Interviewer: The target is a DUF779 domain-containing protein from Zoogloea: MTARIVATEAACRFIDELAAEFGPLMFLLSGGCCDGSVPNCYKVGEVQPGPTMVLLGDVAGAPFYLGHQEFSYYGSSQLTLDVEPGKGGDFSLDCGKGKAFVTRSRLFNENELSTLPPIPGH

The starting minibinder is: GKARRRLLLKVAKALRQAFLDMLRKVFQADEKQGYKELFEKMRQISEDSGVDASEYLRVVDENEGNYPAQFRAFFAYHRMVKREIAQ

The predicted pose of the binder on its target:
Amino acid sequence: MTARIVATEAACRFIDELAAEFGPLMFLLSGGCCDGSVPNCYKVGEVQPGPTMVLLGDVAGAPFYLGHQEFSYYGSSQLTLDVEPGKGGDFSLDCGKGKAFVTRSRLFNENELSTLPPIPGH
Amino acid sequence: GKARRRLLLKVAKALRQAFLDMLRKVFQADEKQGYKELFEKMRQISEDSGVDASEYLRVVDENEGNYPAQFRAFFAYHRMVKREIAQ
């Protein structure tokens, strides 16, 4: 089964660090209301899933959501959650830690497309 | 002082909560109401706390319908608050 979202080892370690500090985490990639499309990290429950959100999968135990508009753009791509030096989003839990989550994308090939998990309503 | 720093920390937390409340509205397909409430809360937070947002709110008021400009002003206010905390 081809995963729509994966995480590097560095991202998994950073997720574990933040979860130790803040408890269960969630991710949201949405550019509609914010400057740029960068992944943001919140505590589970700070942002409630709604009809305009798509659950793309889990990374290191954290659900990763994509905005509806972003899914129309990324639905044929594998996203990779990684970490680079940076400040993080202003309201994201990675803010001010010296490193920040980033998302990379690549298009799926035809074989991968045929084995993607279904997303309800899409 | 300590009292000022404590006030600024409360303002920063309130701004973050206002932003998260807006996101909840956006994800319930009510984004215009969410945006409206965000900028109303920004004004209320400034008025209640006395932590001046005048220059940022002017940008919000002058840019109705231009959400990227309004959001940049909101984030700039929050960053100003965070800079004062660090001092």
């Amino acid at each position: 089964m081809t995963a729509r979202i994966v995480a590097t080892e560095a991202a998994c370690r950073f997720i574990d660090e933040l979860a130790a500090e803040f408890g269960p985490l969630m991710f949201l990639l949405s550019g509609g209301c914010c400057d740029g499309s960068v992944p943001n990290c919140y505590k589970v429950g700070e942002v409630q899933p709604g009809p305009t959100m798509v659950l793309l999968g889990d990374v290191a135990g954290a659900p990763f959501y994509l905005g509806h508009q972003e899914f129309s753009y990324y639905g044929s791509s594998q996203l990779t959650l990684d970490v680079e030096p940076g400040k993080g989003g202003d309201f994201s839990l990675d803010c001010g830690k010296g490193k920040a989550f980033v998302t990379r994308s690549r298009l799926f090939n035809e074989n991968e497309l045929s084995t993607l998990p279904p997303i309800p309503g899409h | 002082g300590k009292a000022r720093r404590r006030l600024l920390l409360k303002v920063a937390k309130a701004l973050r909560q206002a932003f998260l409340d807006m996101l909840r509205k956006v994800f319930q397909a009510d984004e215009k109401q969410g945006y409206k409430e965000l900028f109303e809360k920004m004004r209320q937070i400034s008025e209640d706390s006395g932590v001046d947002a005048s220059e940022y709110l002017r940008v919000v008021d002058e840019n109705e319908g231009n959400y990227p400009a309004q959001f940049r002003a909101f984030f700039a206010y929050h960053r100003m608050v965070k800079r004062e905390i660090a001092q």

Designer: All structures and effects on binding here come from computational prediction, not laboratory measurement.

Interviewer: The binder's Phe19, in helix 1, rests against target Cys34 and Phe91, while its Tyr35, in helix 2, grazes target Gly32 and Cys33. Does predicted binding get worse or better with F19M+Y35F?

Designer: Worse, most likely. Met19 keeps only Phe91, and Phe35 has no lasting contact. Either substitution could be responsible.

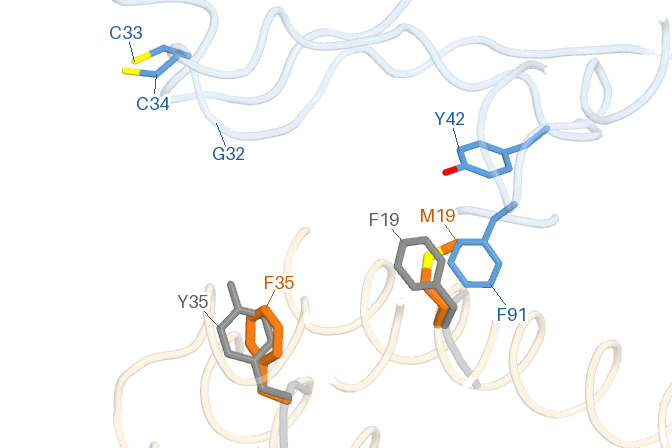
F19M+Y35F, with old side chains gray, new ones orange, and target Gly32, Cys33, Cys34, Tyr42 and Phe91 blue. Dashes in these pictures mark polar contacts in a single prediction; only those that persist from model to model count as bonds in the text.

Interviewer: Would F19I, replacing that same ring alone, leave binding unaffected?

Designer: No, predicted binding drops. Ile19 keeps target Phe91 but loses Cys34, and binder Phe75 loses target Asp90. A smaller, branched side chain probably fills this space less well.

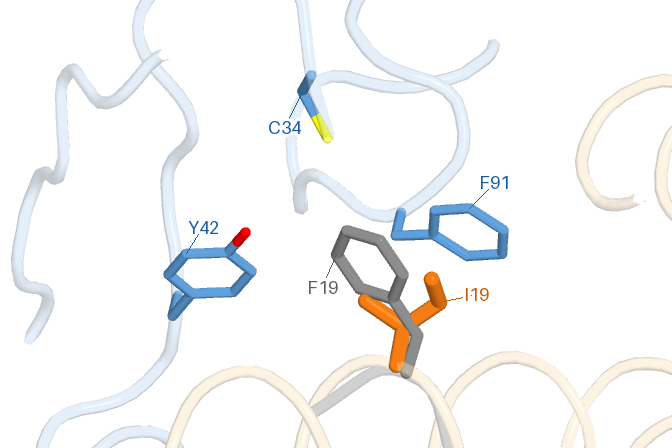
F19I beside target Cys34, Tyr42 and Phe91.

Interviewer: Binder Met22, in helix 1, makes no consistent target contact. Is M22V predicted to bind more strongly?

Designer: No, it appears to bind far more weakly. Val22 brushes target Cys33 and binder Phe27 gains target Ser30, which doesn't explain the drop.

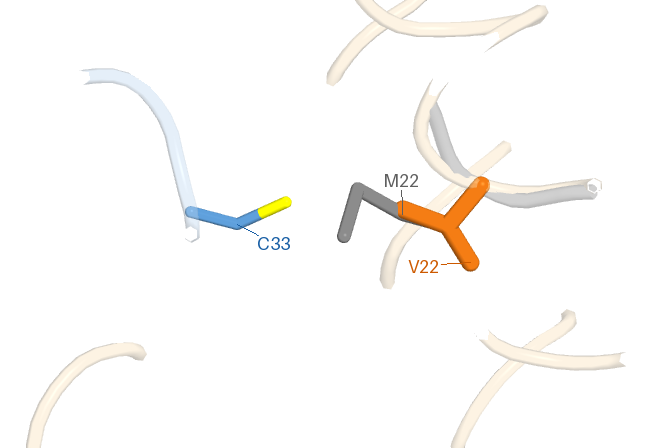
M22V near target Cys33.

Interviewer: Binder Arg16, in helix 1, forms a salt bridge with target Glu46 and lies against Phe91, hydrogen-bonding to its backbone. Is R16M+M22I worse or better?

Designer: Far worse, most likely, with no reliable placement predicted for the binder. Methionine cannot replace arginine's polar bonds, though M22I may also contribute.

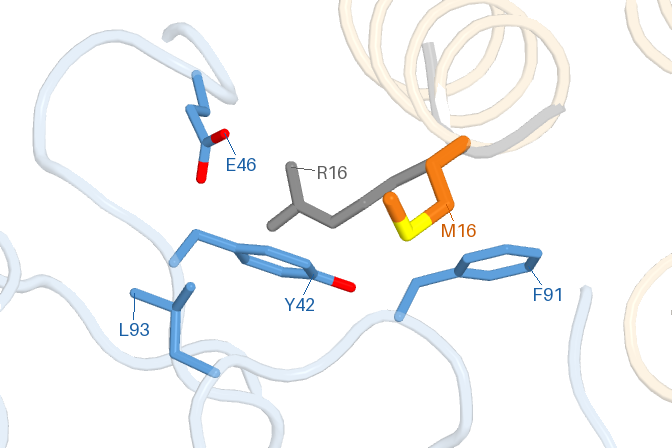
R16M laid onto the parent's pose, near target Tyr42, Glu46, Phe91 and Leu93.

Interviewer: Binder Arg16 and Phe19 both touch target Phe91. Would R16F+F19W leave binding unaffected?

Designer: No, binding is expected to drop. Both new rings meet Phe91, Phe16 touches target Glu46, and Trp19 hydrogen-bonds to target Tyr42. Losing arginine's salt bridge and backbone bond plausibly outweighs that.

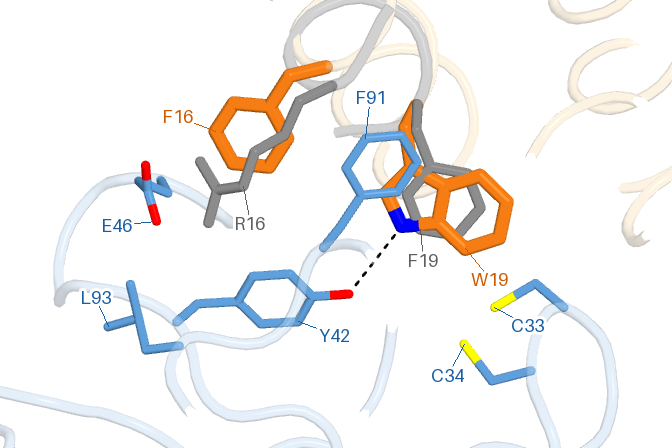
R16F+F19W with target Cys34, Tyr42, Glu46 and Phe91.

Interviewer: Binder Arg24, in helix 1, hydrogen-bonds to the target backbone at Gly45 and Glu46. Is R24N predicted to bind more strongly?

Designer: Yes, it appears so, and it becomes the parent sequence. Asn24 bonds to the backbone of target Glu46 and Gln48 and nestles against Val47. Its short amide, both donor and acceptor, seems to suit this loop.

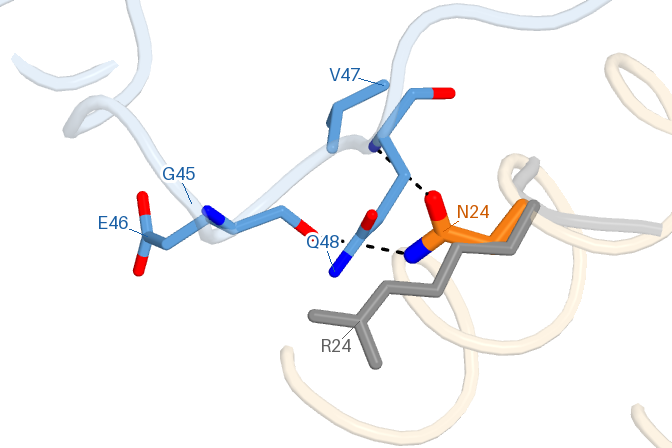
R24N along target Gly45, Glu46, Val47 and Gln48.

Interviewer: Does predicted binding get worse or better when N24L replaces that loop-bonding amide?

Designer: Worse, most likely, so Asn24 stays. Leu24 only skims target Gln48. It is similar in size but its side chain cannot hydrogen-bond, suggesting those bonds matter.

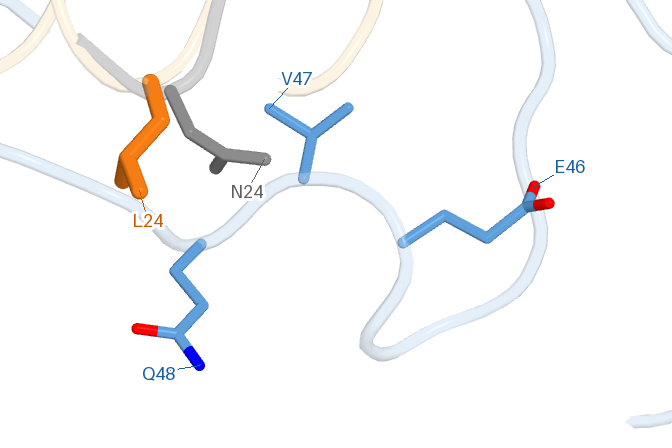
N24L beside target Glu46, Val47 and Gln48.

Interviewer: Binder Gln28, ending helix 1, lightly touches the target loop from Gln48 to Pro51. Would Q28K leave binding unaffected?

Designer: Yes, essentially unaffected in the prediction, so Gln28 stays. Lys28 just grazes target Pro51; this position probably contributes little.

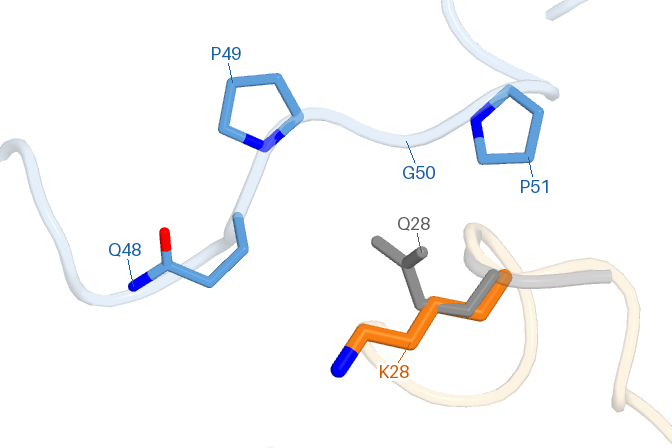
Q28K near target Gln48, Pro49, Gly50 and Pro51.

Interviewer: Back to binder Phe19, against target Cys34 and Phe91. Is F19W alone predicted to bind more strongly?

Designer: No, it appears comparable and isn't kept. Trp19 retains both contacts and gains target Cys33, as does binder Met22. A larger ring seems tolerated, which points toward R16F in the earlier pair, although the parent sequence differs.

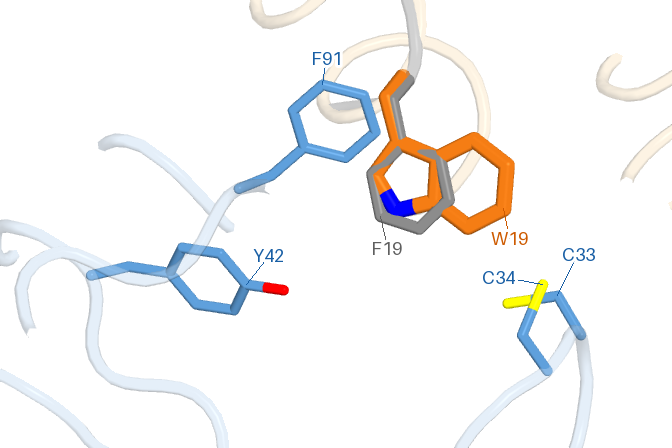
F19W among target Cys33, Cys34, Tyr42 and Phe91.

Interviewer: Binder Phe27, in helix 1, contacts target Leu28, Val47 and Met53, and its backbone bonds to Thr52. Is R16W+F27M, which also removes the arginine pairing with target Glu46, worse or better?

Designer: Far worse, the prediction says. Trp16 lies against target Phe91, Ser92 and Leu93 without polar bonds, Met27 loses Val47, and binder Phe75 loses target Asp90. I suspect the missing arginine, but neither substitution is isolated.

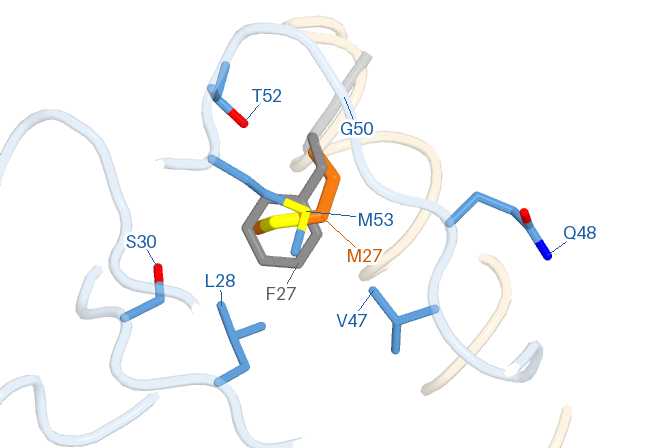
F27M with target Leu28, Val47, Thr52 and Met53.

Interviewer: Binder Ala29, in a loop, grazes target Thr52, and binder Phe75, in helix 4, sits against target Asp90 and Phe91. Would A29G+F75T leave binding unaffected?

Designer: No, predicted binding rises, and both join the parent sequence. Gly29 has no stable contact, Thr75 only brushes Asp90 and Phe91, and binder Phe19 gains target Tyr42. Less bulk or a more flexible loop may let the binder settle differently, but I can't credit either alone.

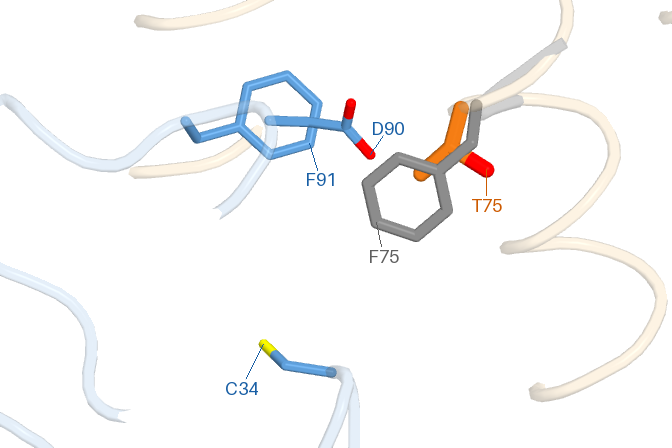
F75T near target Cys34, Asp90 and Phe91.

Interviewer: Binder His78, in helix 4, now touches target Asp90 and Phe91. Is H78N predicted to bind more strongly?

Designer: No, it appears comparable, so His78 remains. Asn78 keeps only Phe91, suggesting the ring is dispensable here.

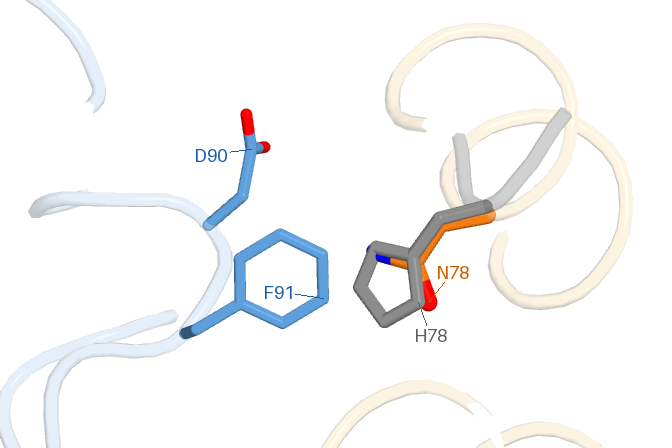
H78N beside target Asp90 and Phe91.

Interviewer: Binder Leu20, in helix 1, contacts target Tyr42 and Glu46, and binder Tyr35 now leans on target Cys33. Does predicted binding get worse or better with L20Y+Y35L?

Designer: Far worse, most likely. Leu35 keeps Cys33, while Tyr20 adds target Val47 and a hydrogen bond to Glu46. However, binder Arg16 loses its salt bridge and Asn24 loses Val47. The bulky tyrosine may displace its neighbours, though Y35L could also matter.

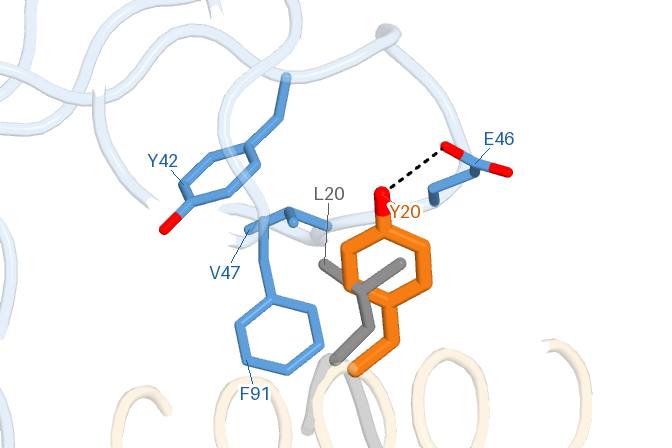
L20Y among target Tyr42, Glu46, Val47 and Phe91.

Interviewer: Binder Phe27 still meets target Leu28, Val47 and Met53, and binder Phe74, in helix 4, meets target Phe91. Would F27Y+F74V leave binding unaffected?

Designer: Yes, essentially, as modelled, and neither is kept. Tyr27 trades Val47 for packing against target Thr52 and Gly67. Val74 scarcely reaches Phe91, but binder Phe71 now does, and binder Tyr35 bonds to target Cys33's backbone. Gains and losses may cancel.

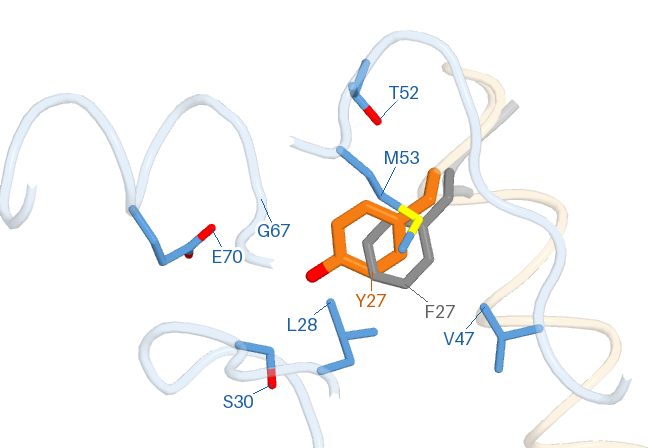
F27Y with target Leu28, Val47, Thr52, Met53 and Gly67.

Interviewer: Binder Phe19 now lies against target Tyr42 and Phe91. Is F19Y predicted to bind more strongly?

Designer: No, it appears comparable, so Phe19 stays. Tyr19 adds target Cys34 and a hydrogen bond to Tyr42, while binder Phe27 loses target Val47. Having an aromatic ring here seems to matter more than which one.

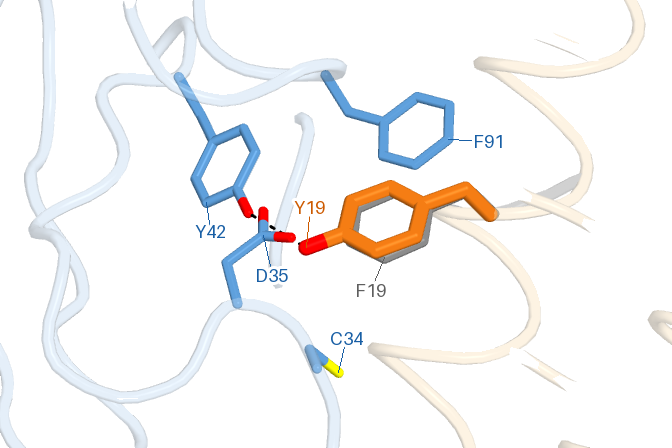
F19Y beside target Cys34, Asp35, Tyr42 and Phe91.

Interviewer: F27A removes the ring touching target Leu28, Val47 and Met53. Does predicted binding get worse or better?

Designer: Better, most likely, and this becomes the parent sequence. Ala27 keeps Met53 and adds a backbone-to-backbone hydrogen bond with target Thr52. Binder Val26 also bonds to Thr52 through its backbone, and binder Phe71 gains target Phe91. A small side chain may let the helix end approach the loop more closely.

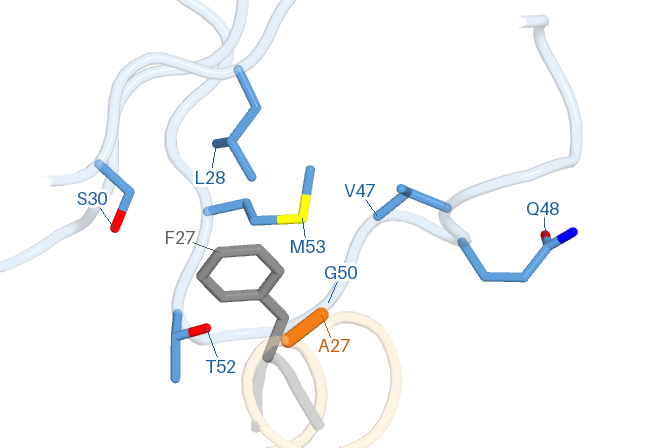
F27A with target Leu28, Val47, Thr52 and Met53.

Interviewer: Binder Leu23, in helix 1, rests on target Tyr42 and Val47. Would L23M leave binding unaffected?

Designer: Yes, predicted binding is essentially unchanged, and Leu23 stays. Met23 contacts target Cys33 instead, perhaps exchanging one hydrophobic patch for another.

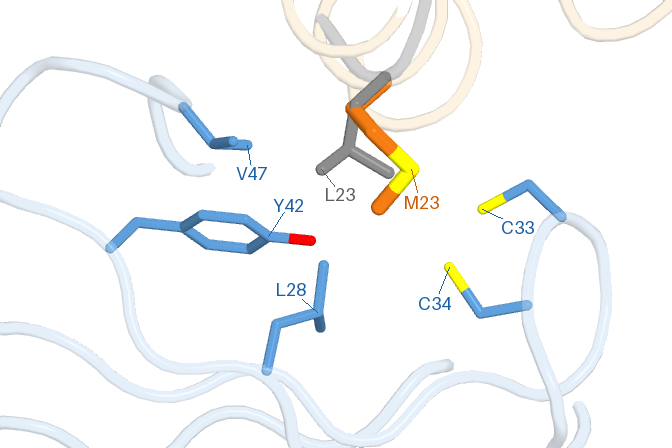
L23M among target Cys33, Tyr42 and Val47.

Interviewer: Binder Gln28 now skims the target loop from Gln48 to Thr52. Is Q28D predicted to bind more strongly?

Designer: No, it appears comparable and isn't kept. Asp28 brushes only Pro51 and Thr52. With either charge tolerated, this position looks peripheral.

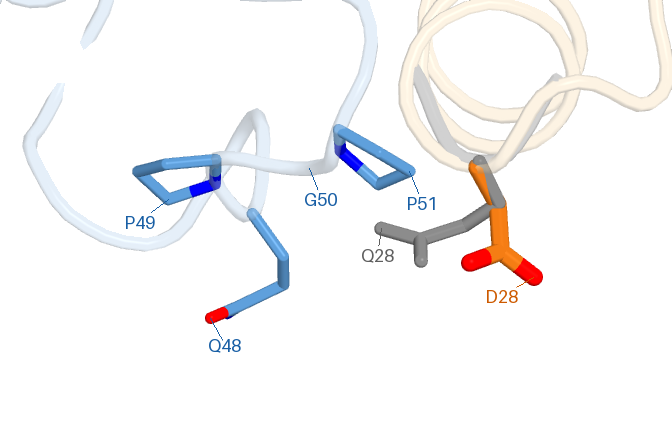
Q28D near target Gln48, Pro49, Gly50 and Pro51.

Interviewer: Which variant is best overall?

Designer: The one carrying R24N+F27A+A29G+F75T. It is predicted to bind far better than the start, with a confidently modelled interface: GKARRRLLLKVAKALRQAFLDMLNKVAQGDEKQGYKELFEKMRQISEDSGVDASEYLRVVDENEGNYPAQFRAFTAYHRMVKREIAQ

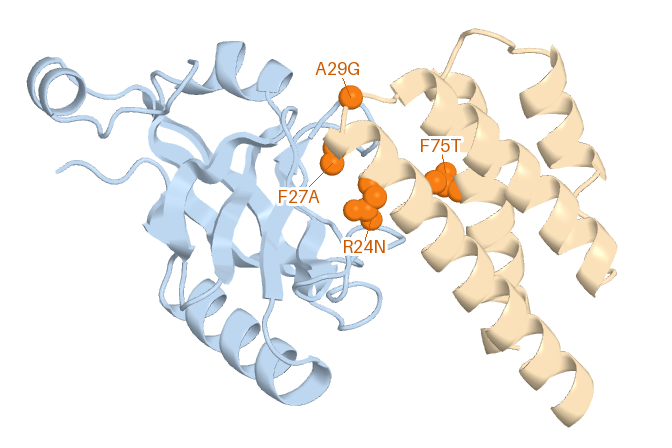
The final complex, with the target pale blue, the binder pale orange and the substituted side chains as orange spheres.

Interviewer: What does this target want from a binder?

Designer: The predictions favor a helix with Arg16 pairing with target Glu46, an aromatic residue at 19 against target Phe91, and Leu20 and a hydrophobic residue at 23 alongside. Further along, they favor Asn24 bonding to the target's loop backbone, and a small residue at 27 with its backbone engaging target Thr52. On helix 4, binder Phe71, Phe74 and His78 gather around target Phe91, though the last two seem replaceable, and binder Arg79 pairs with target Asp90. Binder Gly29 and Thr75 are favored as a pair.

Avoid nonaromatic residues at 19, leucine at 24 and valine at 22. Replacing Arg16 or enlarging Leu20 also looks unfavorable, though that evidence comes only from paired substitutions.